Side-chain changes in a minibinder against a Cryptobacteroides cytoskeletal protein

The starting design was a 65-residue minibinder that lay with its third and fourth strands paired against strands of its target, a polymer-forming cytoskeletal protein from Cryptobacteroides. Every structure described here, and every gain, loss or lack of change in binding, was a computational estimate rather than a measurement.

Target sequence: MAKIEQAANVNLVSRISAGTYFKGEIVSPNDLRIDGKFDGSIISEGKVVIGESAEVNARIVCVNADVWGKTRGSFVVKDIMAIKSDCAVEGELKVRRLIVELGASFNGTCKMISEQEYDKAASEMVQSGEKPRAAAPQNPKKE

Starting binder sequence: GLEEYIYELKDKNGWNYIKIKQLEEDVYKINVRAKGKDRYLLFILDYETPKPTLKEVTKEELENQ

Modelled complex:
């Protein structure tokens, strides 16, 4: 039985370096580290780390999140979200467990969810971020 | 009906506070403002724990997560 089988997945990390501004959507099976400026959506099947120099405005879906930098937006986190000292977070969280280190600034709401609720919450956030203009009353016949 | 928790803590670097207002059974509005960081205090909300927890840890415990 492999005792560290998931360690190989932890070693695969995609990074956005400080000084880079990215606007868009990242979908990854791997861990992500954001040290630059990010605006948009992040969907990861692993851990998302928002670094000390980062400025992130995003909808984020992940398994675990560590936040060291400035973040605004919404999180759906399957397991643990940790807000580290000296960072600022503003927004709406849906997580199983929230840990805030004193020294951080957090202003927002937090809904506690189970792992089973995670799938639904993640799906809803992904769908809301992909609001096609055709989804609203695009069929006048119905109205 | 719903609960409100206020924790005001002074450490060597000033005043910190945590305000938690329960909006629904499983939804909380949270305001955390802190000025100091020499104490390693964790504020914890957990799906399986009915009340917020404030826990002091060592620097080593925090970094060994």
């Amino acid at each position: 039985m492999a005792k560290i089988e998931q360690a190989a997945n932890v070693n695969l990390v995609s990074r956005i370096s400080a000084g880079t501004y990215f606007k868009g959507e990242i979908v990854s099976p791997n861990d992500l580290r954001i040290d630059g400026k990010f605006d948009g959506s992040i969907i990861s099947e692993g851990k998302v780390v928002i670094g000390e120099s980062a400025e992130v405005n995003a909808r984020i879906v992940c398994v675990n999140a560590d936040v060291w930098g400035k973040t605004r937006g919404s999180f759906v986190v399957k397991d643990i979200m940790a807000i580290k000292s000296d960072c600022a977070v503003e927004g709406e969280l849906k997580v199983r467990r929230l840990i805030v280190e004193l020294g951080a600034s957090f202003n927002g709401t937090c809904k506690m969810i189970s792992e089973q609720e995670y799938d639904k919450a993640a799906s809803e956030m992904v769908q809301s971020g992909e609001k096609p203009r055709a989804a609203a009353p695009q069929n006048p016949k119905k109205e | 009906g719903l609960e409100e928790y206020i924790y005001e803590l002074k450490d060597k670097n000033g005043w910190n506070y945590i305000k938690i207002k329960q909006l629904e059974e499983d939804v909380y509005k949270i305001n955390v403002r802190a000025k100091g960081k020499d104490r390693y205090l964790l504020f914890i909300l957990d799906y399986e724990t009915p009340k917020p927890t404030l826990k002091e840890v060592t620097k080593e415990e925090l970094e060994n997560q």

In the binder's third strand, Tyr28, Ile30 and Val32 made backbone hydrogen bonds with target Cys110, Gly108 and Phe106. In its fourth, Leu41, Phe43 and Leu45 did the same with target Leu102, Val100 and Leu98. Binder loop residues Asp26 and Tyr47 extended the pairing to target Met112 and Arg96. This design served as the current lead until a candidate surpassed it. All mutations were in the binder, and target residues are identified as such throughout.

The first candidate carried phenylalanine in place of Leu41, and the prediction was essentially unchanged binding. Both residues bonded to the backbone of target Leu102 and rested against it, although binder Val32 lost touch with target Val100. The ring apparently offered no more than leucine did, and the lead was kept.

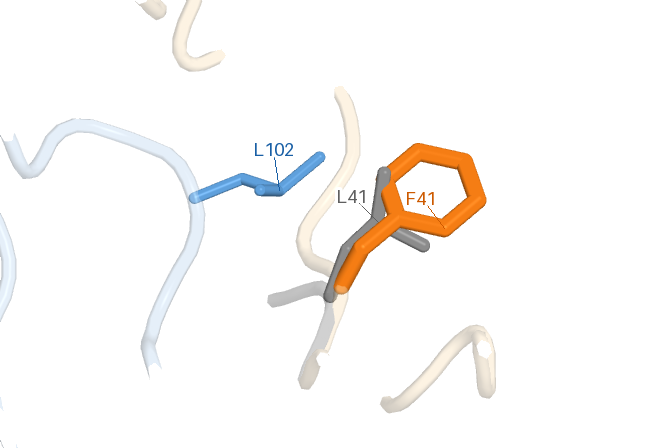
Phenylalanine (orange) in place of binder Leu41 (gray), beside target Leu102 (blue). Each close-up shows one of several predicted models, with close polar atoms joined by dashes; the description keeps to bonds found in a majority of the models.

With tyrosine in place of Phe43, modelled binding dropped. The phenylalanine had lain against target Val100 in the middle of the fourth strand's pairing, and the variant could not be placed reliably. Tyrosine adds only a hydroxyl, so a plausible cost was a polar group in a nonpolar setting. The mutation was set aside.

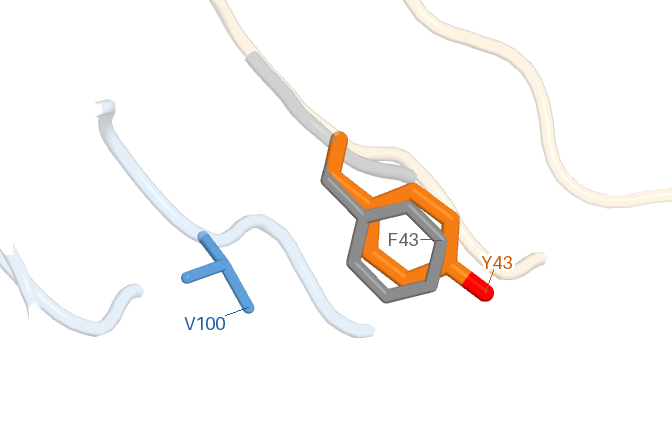
Tyrosine in place of binder Phe43, with target Val100.

Isoleucine in place of Leu23, together with phenylalanine in place of Asp46, made for a worse predicted binder. Leu23, in the second strand, had only grazed target Thr109, whereas Asp46, in the fourth, had formed a salt bridge with target Arg97. No dependable arrangement emerged for the variant. Loss of the charge pair seemed the likelier cause, but the mutations were not tested separately, and neither was kept.

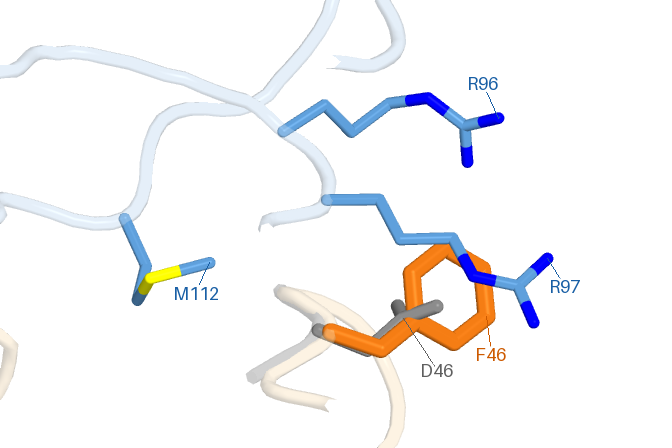
Phenylalanine in place of binder Asp46, with target Arg96, Arg97 and Met112.

Aspartate in place of Val27 compromised predicted affinity. This third-strand valine had leaned on target Lys111. An acid beside a lysine might seem attractive, but the variant's position on the target was uncertain, leaving no evidence of a salt bridge. Valine favors strands and can cover the hydrocarbon stem of a lysine, and aspartate probably served worse in both roles. Valine stayed.

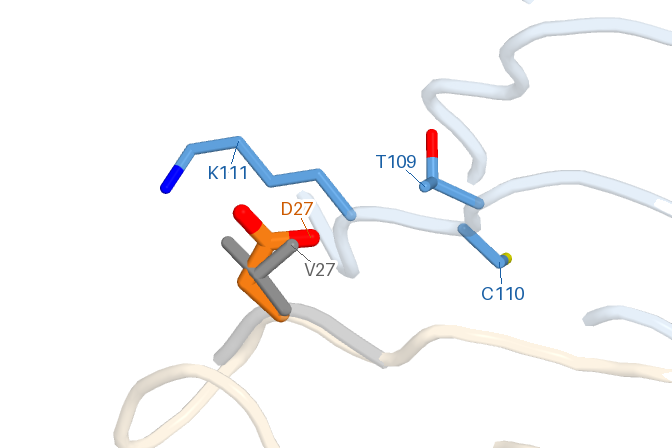
Aspartate in place of binder Val27, with target Thr109, Cys110 and Lys111.

The next candidate had histidine in place of Tyr47, and the prediction was reduced binding. From the loop after the fourth strand, tyrosine had bonded to the backbone of target Arg96 and nestled among target Arg96, Met112, Ile113 and Ser114. The variant gave no trustworthy complex, but the smaller, more polar ring may have covered this broad patch less well. Tyrosine was retained.

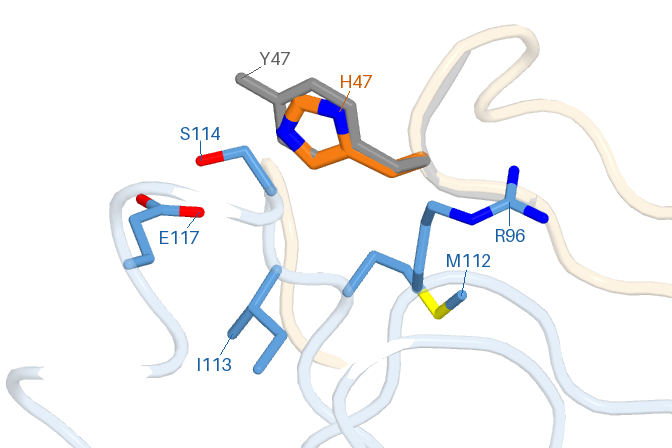
Histidine in place of binder Tyr47, with target Arg96, Met112, Ile113, Ser114 and Glu117.

With tyrosine in place of Ile30, modelled binding fell sharply. Isoleucine had pressed against target Phe106 while its backbone paired with target Gly108. A long, hydroxyl-tipped ring may have been too large for this site in the third strand, though the variant lacked a reliable placement in which to check. It was discarded.

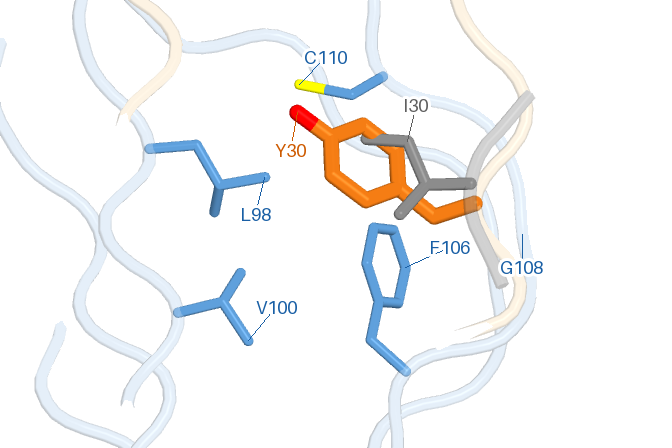
Tyrosine in place of binder Ile30, with target Leu98, Val100, Phe106, Gly108 and Cys110.

Tyrosine in place of Leu62 made for a far worse predicted binder. Leu62 sat in the binder's helix, outside the paired strands, and touched target Glu101. The variant could not be positioned with confidence. Crowding by the ring was possible, but the original contact did not explain so large a loss. The lead kept its leucine.

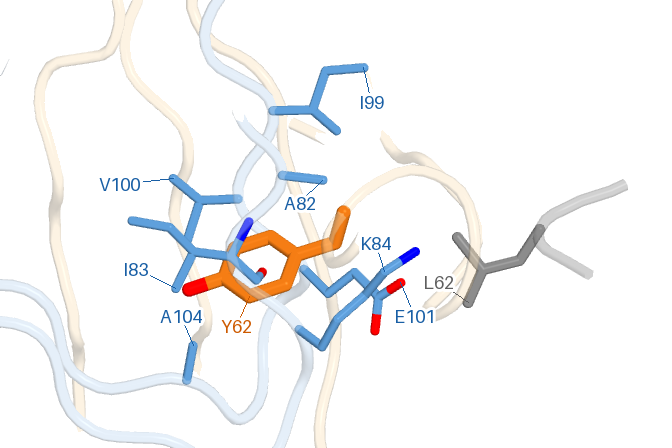
Tyrosine in place of binder Leu62, overlaid on the earlier design's pose, with target residues including Lys84, Ile99 and Glu101.

Asparagine in place of Asp26 left predicted affinity about the same. The loop aspartate had touched target Lys111 and lain near the like charge of target Glu117. Asparagine removed that charge, kept the backbone bond to target Met112 and rested on the methionine instead of the lysine, while binder Val32 parted from target Val100. Any relief of repulsion was apparently small or offset, and the lead stood.

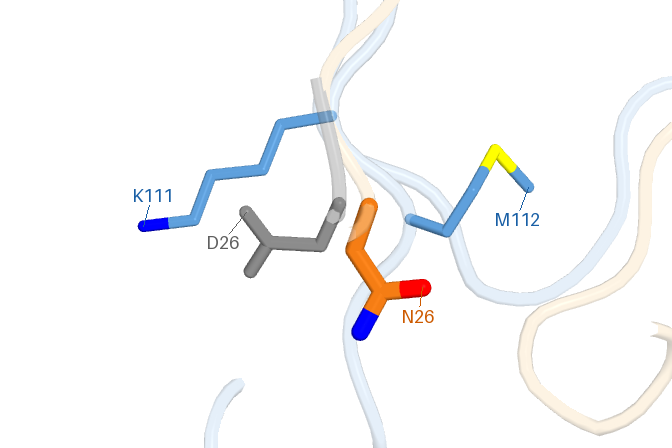
Asparagine in place of binder Asp26, with target Lys111 and Met112.

For asparagine in place of Lys29, the prediction was weaker binding. The lysine had lain across target Thr109 from the third strand, and the variant yielded no convincing complex. Asparagine is shorter and less suited to a strand, either of which could have loosened the pairing. It was not carried forward.

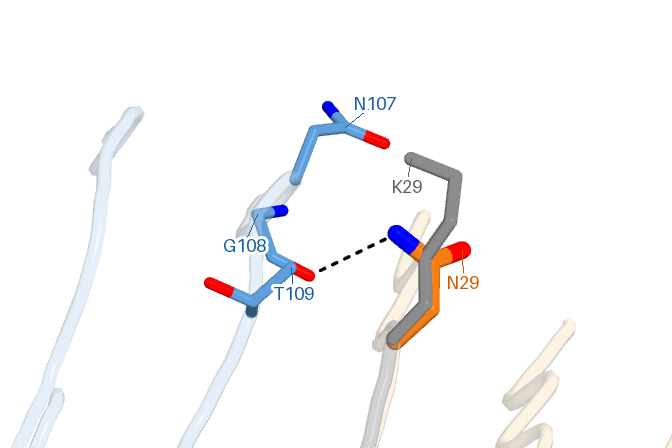
Asparagine in place of binder Lys29, with target Asn107, Gly108 and Thr109.

With glutamate in place of Leu42 and lysine in place of Phe43, modelled binding dropped steeply. Leu42 had covered target Ile99 and Glu101, and Phe43 target Val100. Because neighboring side chains point to opposite sides of a strand, the pair put charge on both faces, including an acid near target Glu101. That probably spoiled the nonpolar packing, but there was no reliable structure and no way to divide the blame. Both were dropped.

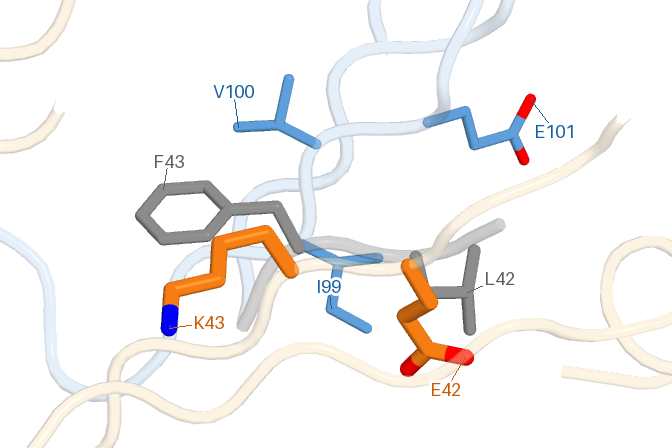
Glutamate in place of binder Leu42 and lysine in place of binder Phe43, with target Ile99, Val100 and Glu101.

Glutamine in place of Asp26 made for an essentially unchanged binder in the prediction. Like asparagine, it kept the backbone bond to target Met112 and leaned on that residue rather than target Lys111, and binder Val32 again lost target Val100. A longer amide seemed to offer nothing more, so the lead remained.

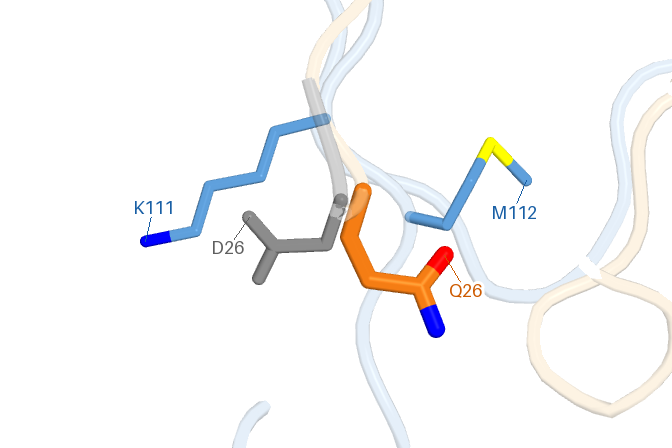
Glutamine in place of binder Asp26, with target Lys111 and Met112.

Tyrosine in place of Asp26 spared predicted affinity without improving it. It too bonded to and lay against target Met112. Elsewhere, binder Asp46 gained a salt bridge with target Arg96, and binder Leu45 lost contact with target Leu98. Tolerance of so different a side chain suggested that position 26 contributed mainly through its backbone. Aspartate stayed.

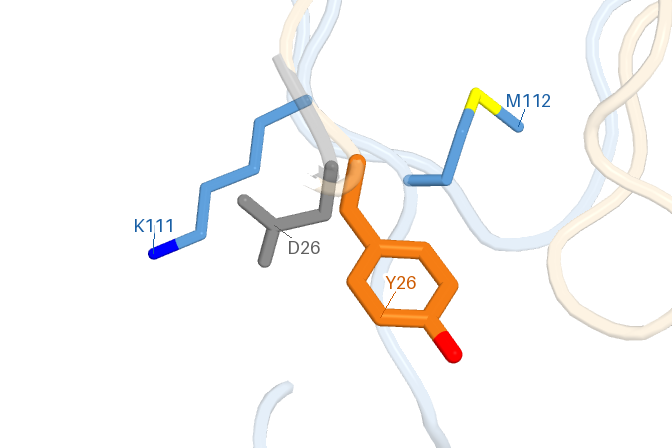
Tyrosine in place of binder Asp26, with target Lys111 and Met112.

Another candidate combined leucine in place of Gly36 with tyrosine in place of Leu41, and the prediction was greatly enhanced binding. Gly36, in the third strand, had only brushed target Leu102 and Gly103, and Leu36 made no consistent target contact. Tyr41 kept its predecessor's backbone bond and packing with target Leu102.

The differences appeared nearby. Binder Ala34 exchanged its packing against target Gly103 for a backbone hydrogen bond, and Leu54, in the binder's fifth strand, reached target Leu102, although Val32 lost target Val100. Replacing a flexible glycine may have steadied the strand, or the tyrosine may have rearranged its neighbors, but neither could be credited alone. This candidate became the current lead.

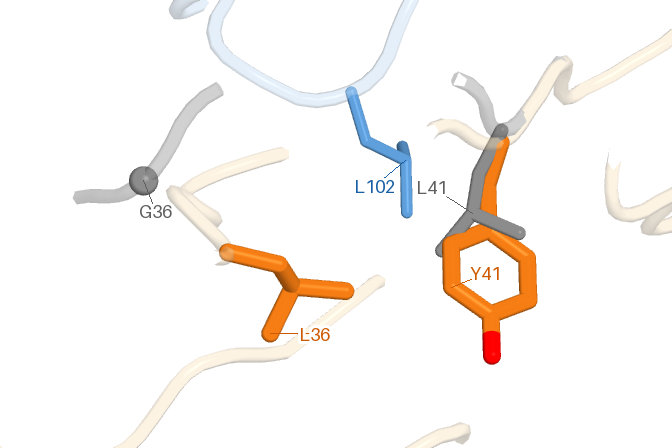
Leucine in place of binder Gly36 and tyrosine in place of binder Leu41, with target Leu102.

With leucine in place of Phe43 in that lead, modelled binding rose. The backbone bond to target Val100 survived, but side-chain contact with it disappeared, as did contacts of binder Ile44 with target Ile99 and binder Leu45 with target Cys110. These losses did not explain the gain. Taken with the tyrosine and lysine candidates, the result suggested that the site preferred a nonpolar residue of modest size. Leu43 joined the current lead.

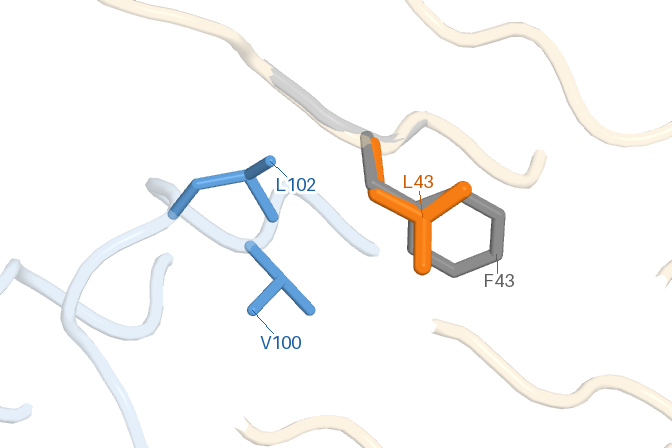
Leucine in place of binder Phe43, with target Val100 and Leu102.

Glutamate in place of Leu62 made for a binder of about equal predicted strength. It still touched target Glu101, now with like charges close together, and binder Gln65 gained a hydrogen bond involving the backbone with target Lys84. These effects may have cancelled. Since tyrosine had fared much worse here, albeit in an earlier lead, bulk seemed to matter more than charge. Leucine was kept.

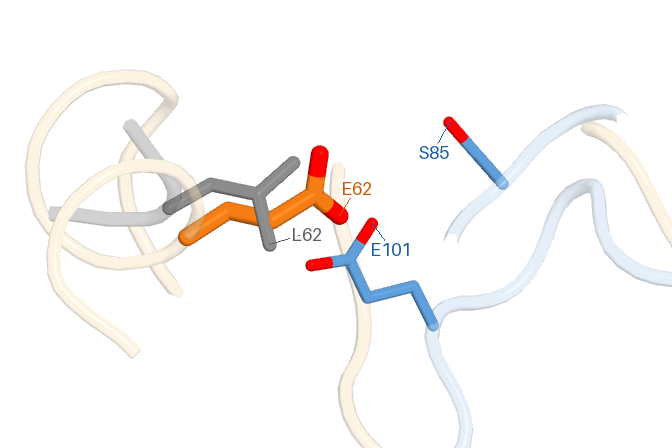
Glutamate in place of binder Leu62, with target Ser85 and Glu101.

Serine in place of Ala34 boosted predicted affinity. The third-strand alanine had touched target Leu102 and paired backbone to backbone with target Gly103. Serine gave up that packing and hydrogen-bonded to the glycine's backbone, while binder Leu36 settled onto target Leu102 and binder Asn31 lost its hydrogen bond to target Asn107. A small hydroxyl-bearing residue plausibly suited the accessible backbone around a glycine. This candidate became the current lead.

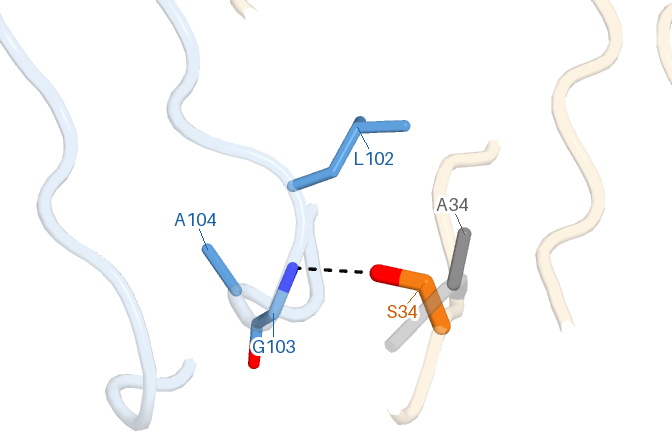
Serine in place of binder Ala34, with target Leu102, Gly103 and Ala104.

For leucine in place of Ser34 together with glutamine in place of Asp46, the prediction was much weaker binding. Leu34 made the contacts that alanine had, with target Leu102 and Gly103. Asp46 had formed salt bridges with target Arg96 and Arg97 in the current lead, whereas glutamine only touched and hydrogen-bonded to the latter. Binder Asn31 regained its bond to target Asn107 and binder Glu48 paired with target Arg96, evidently without compensating. Losing the small serine, the charge or both could have been responsible, and neither mutation was kept.

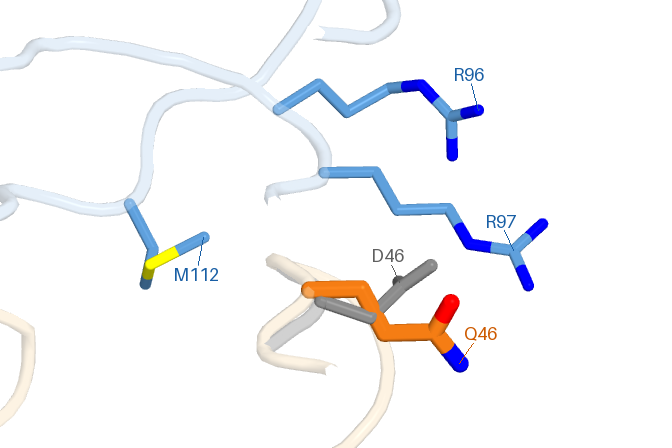
Glutamine in place of binder Asp46, with target Arg96, Arg97 and Met112.

With lysine in place of Asp26, modelled binding held steady. Reversing the charge removed the like-charge approach to target Glu117 but produced no salt bridge. As with the other replacements here, packing shifted from target Lys111 to target Met112 and the backbone bond persisted, again suggesting that the side chain mattered little. The lead was unchanged.

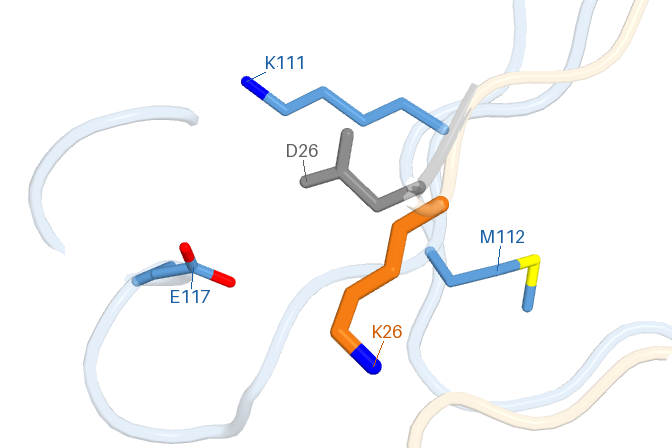
Lysine in place of binder Asp26, with target Lys111, Met112 and Glu117.

Phenylalanine in place of Asn16 made for a better predicted binder. Both residues reached target Leu102 from the second strand, but a nonpolar ring was probably a better partner for leucine than an amide. In addition, binder Ser34 gained contact with target Leu102 and a hydrogen bond to the backbone of target Ala104, and binder Leu43 came to rest on target Val100. The mutation was adopted.

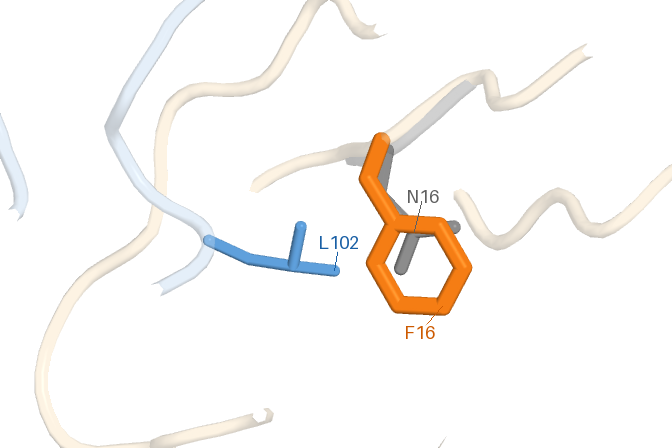
Phenylalanine in place of binder Asn16, with target Leu102.

That candidate was the best overall, differing from the start by Phe16, Ser34, Leu36, Tyr41 and Leu43. It was predicted to bind far better than the starting design, and its interface was modelled with confidence.

Final binder sequence: GLEEYIYELKDKNGWFYIKIKQLEEDVYKINVRSKLKDRYYLLILDYETPKPTLKEVTKEELENQ

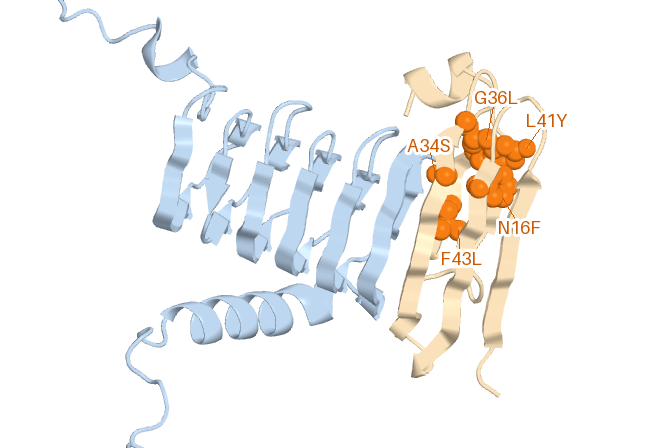
The whole final complex, with the target pale blue, the binder pale orange and the side chains that differ from the start as orange spheres.

Against this target, the predictions favored backbone pairing along both binder strands, with nonpolar side chains gathered around target Leu102. Binder Phe16, Ile18, Leu36, Tyr41 and Leu54 formed that cluster, though the mutations at 36 and 41 were favored only as a pair. Beside it, the preferred residue at binder position 34 was a small serine able to bond to the backbone of target Gly103 and Ala104. Along the strands, the predictions favored aliphatic residues: Val27 against target Lys111, Ile30 against target Phe106 and Leu43 against target Val100. They also favored keeping Tyr47 over the patch around target Met112 and, on the evidence of paired mutations only, Leu42 by target Ile99 and an acid at 46 by target Arg97.

The binder changes to avoid, by the same predictions, were tyrosine at 30, 43 or 62, aspartate at 27, asparagine at 29, histidine at 47, and charges at 42 and 43 together. Position 26 accepted every side chain tried, each of which preserved its backbone bond to target Met112.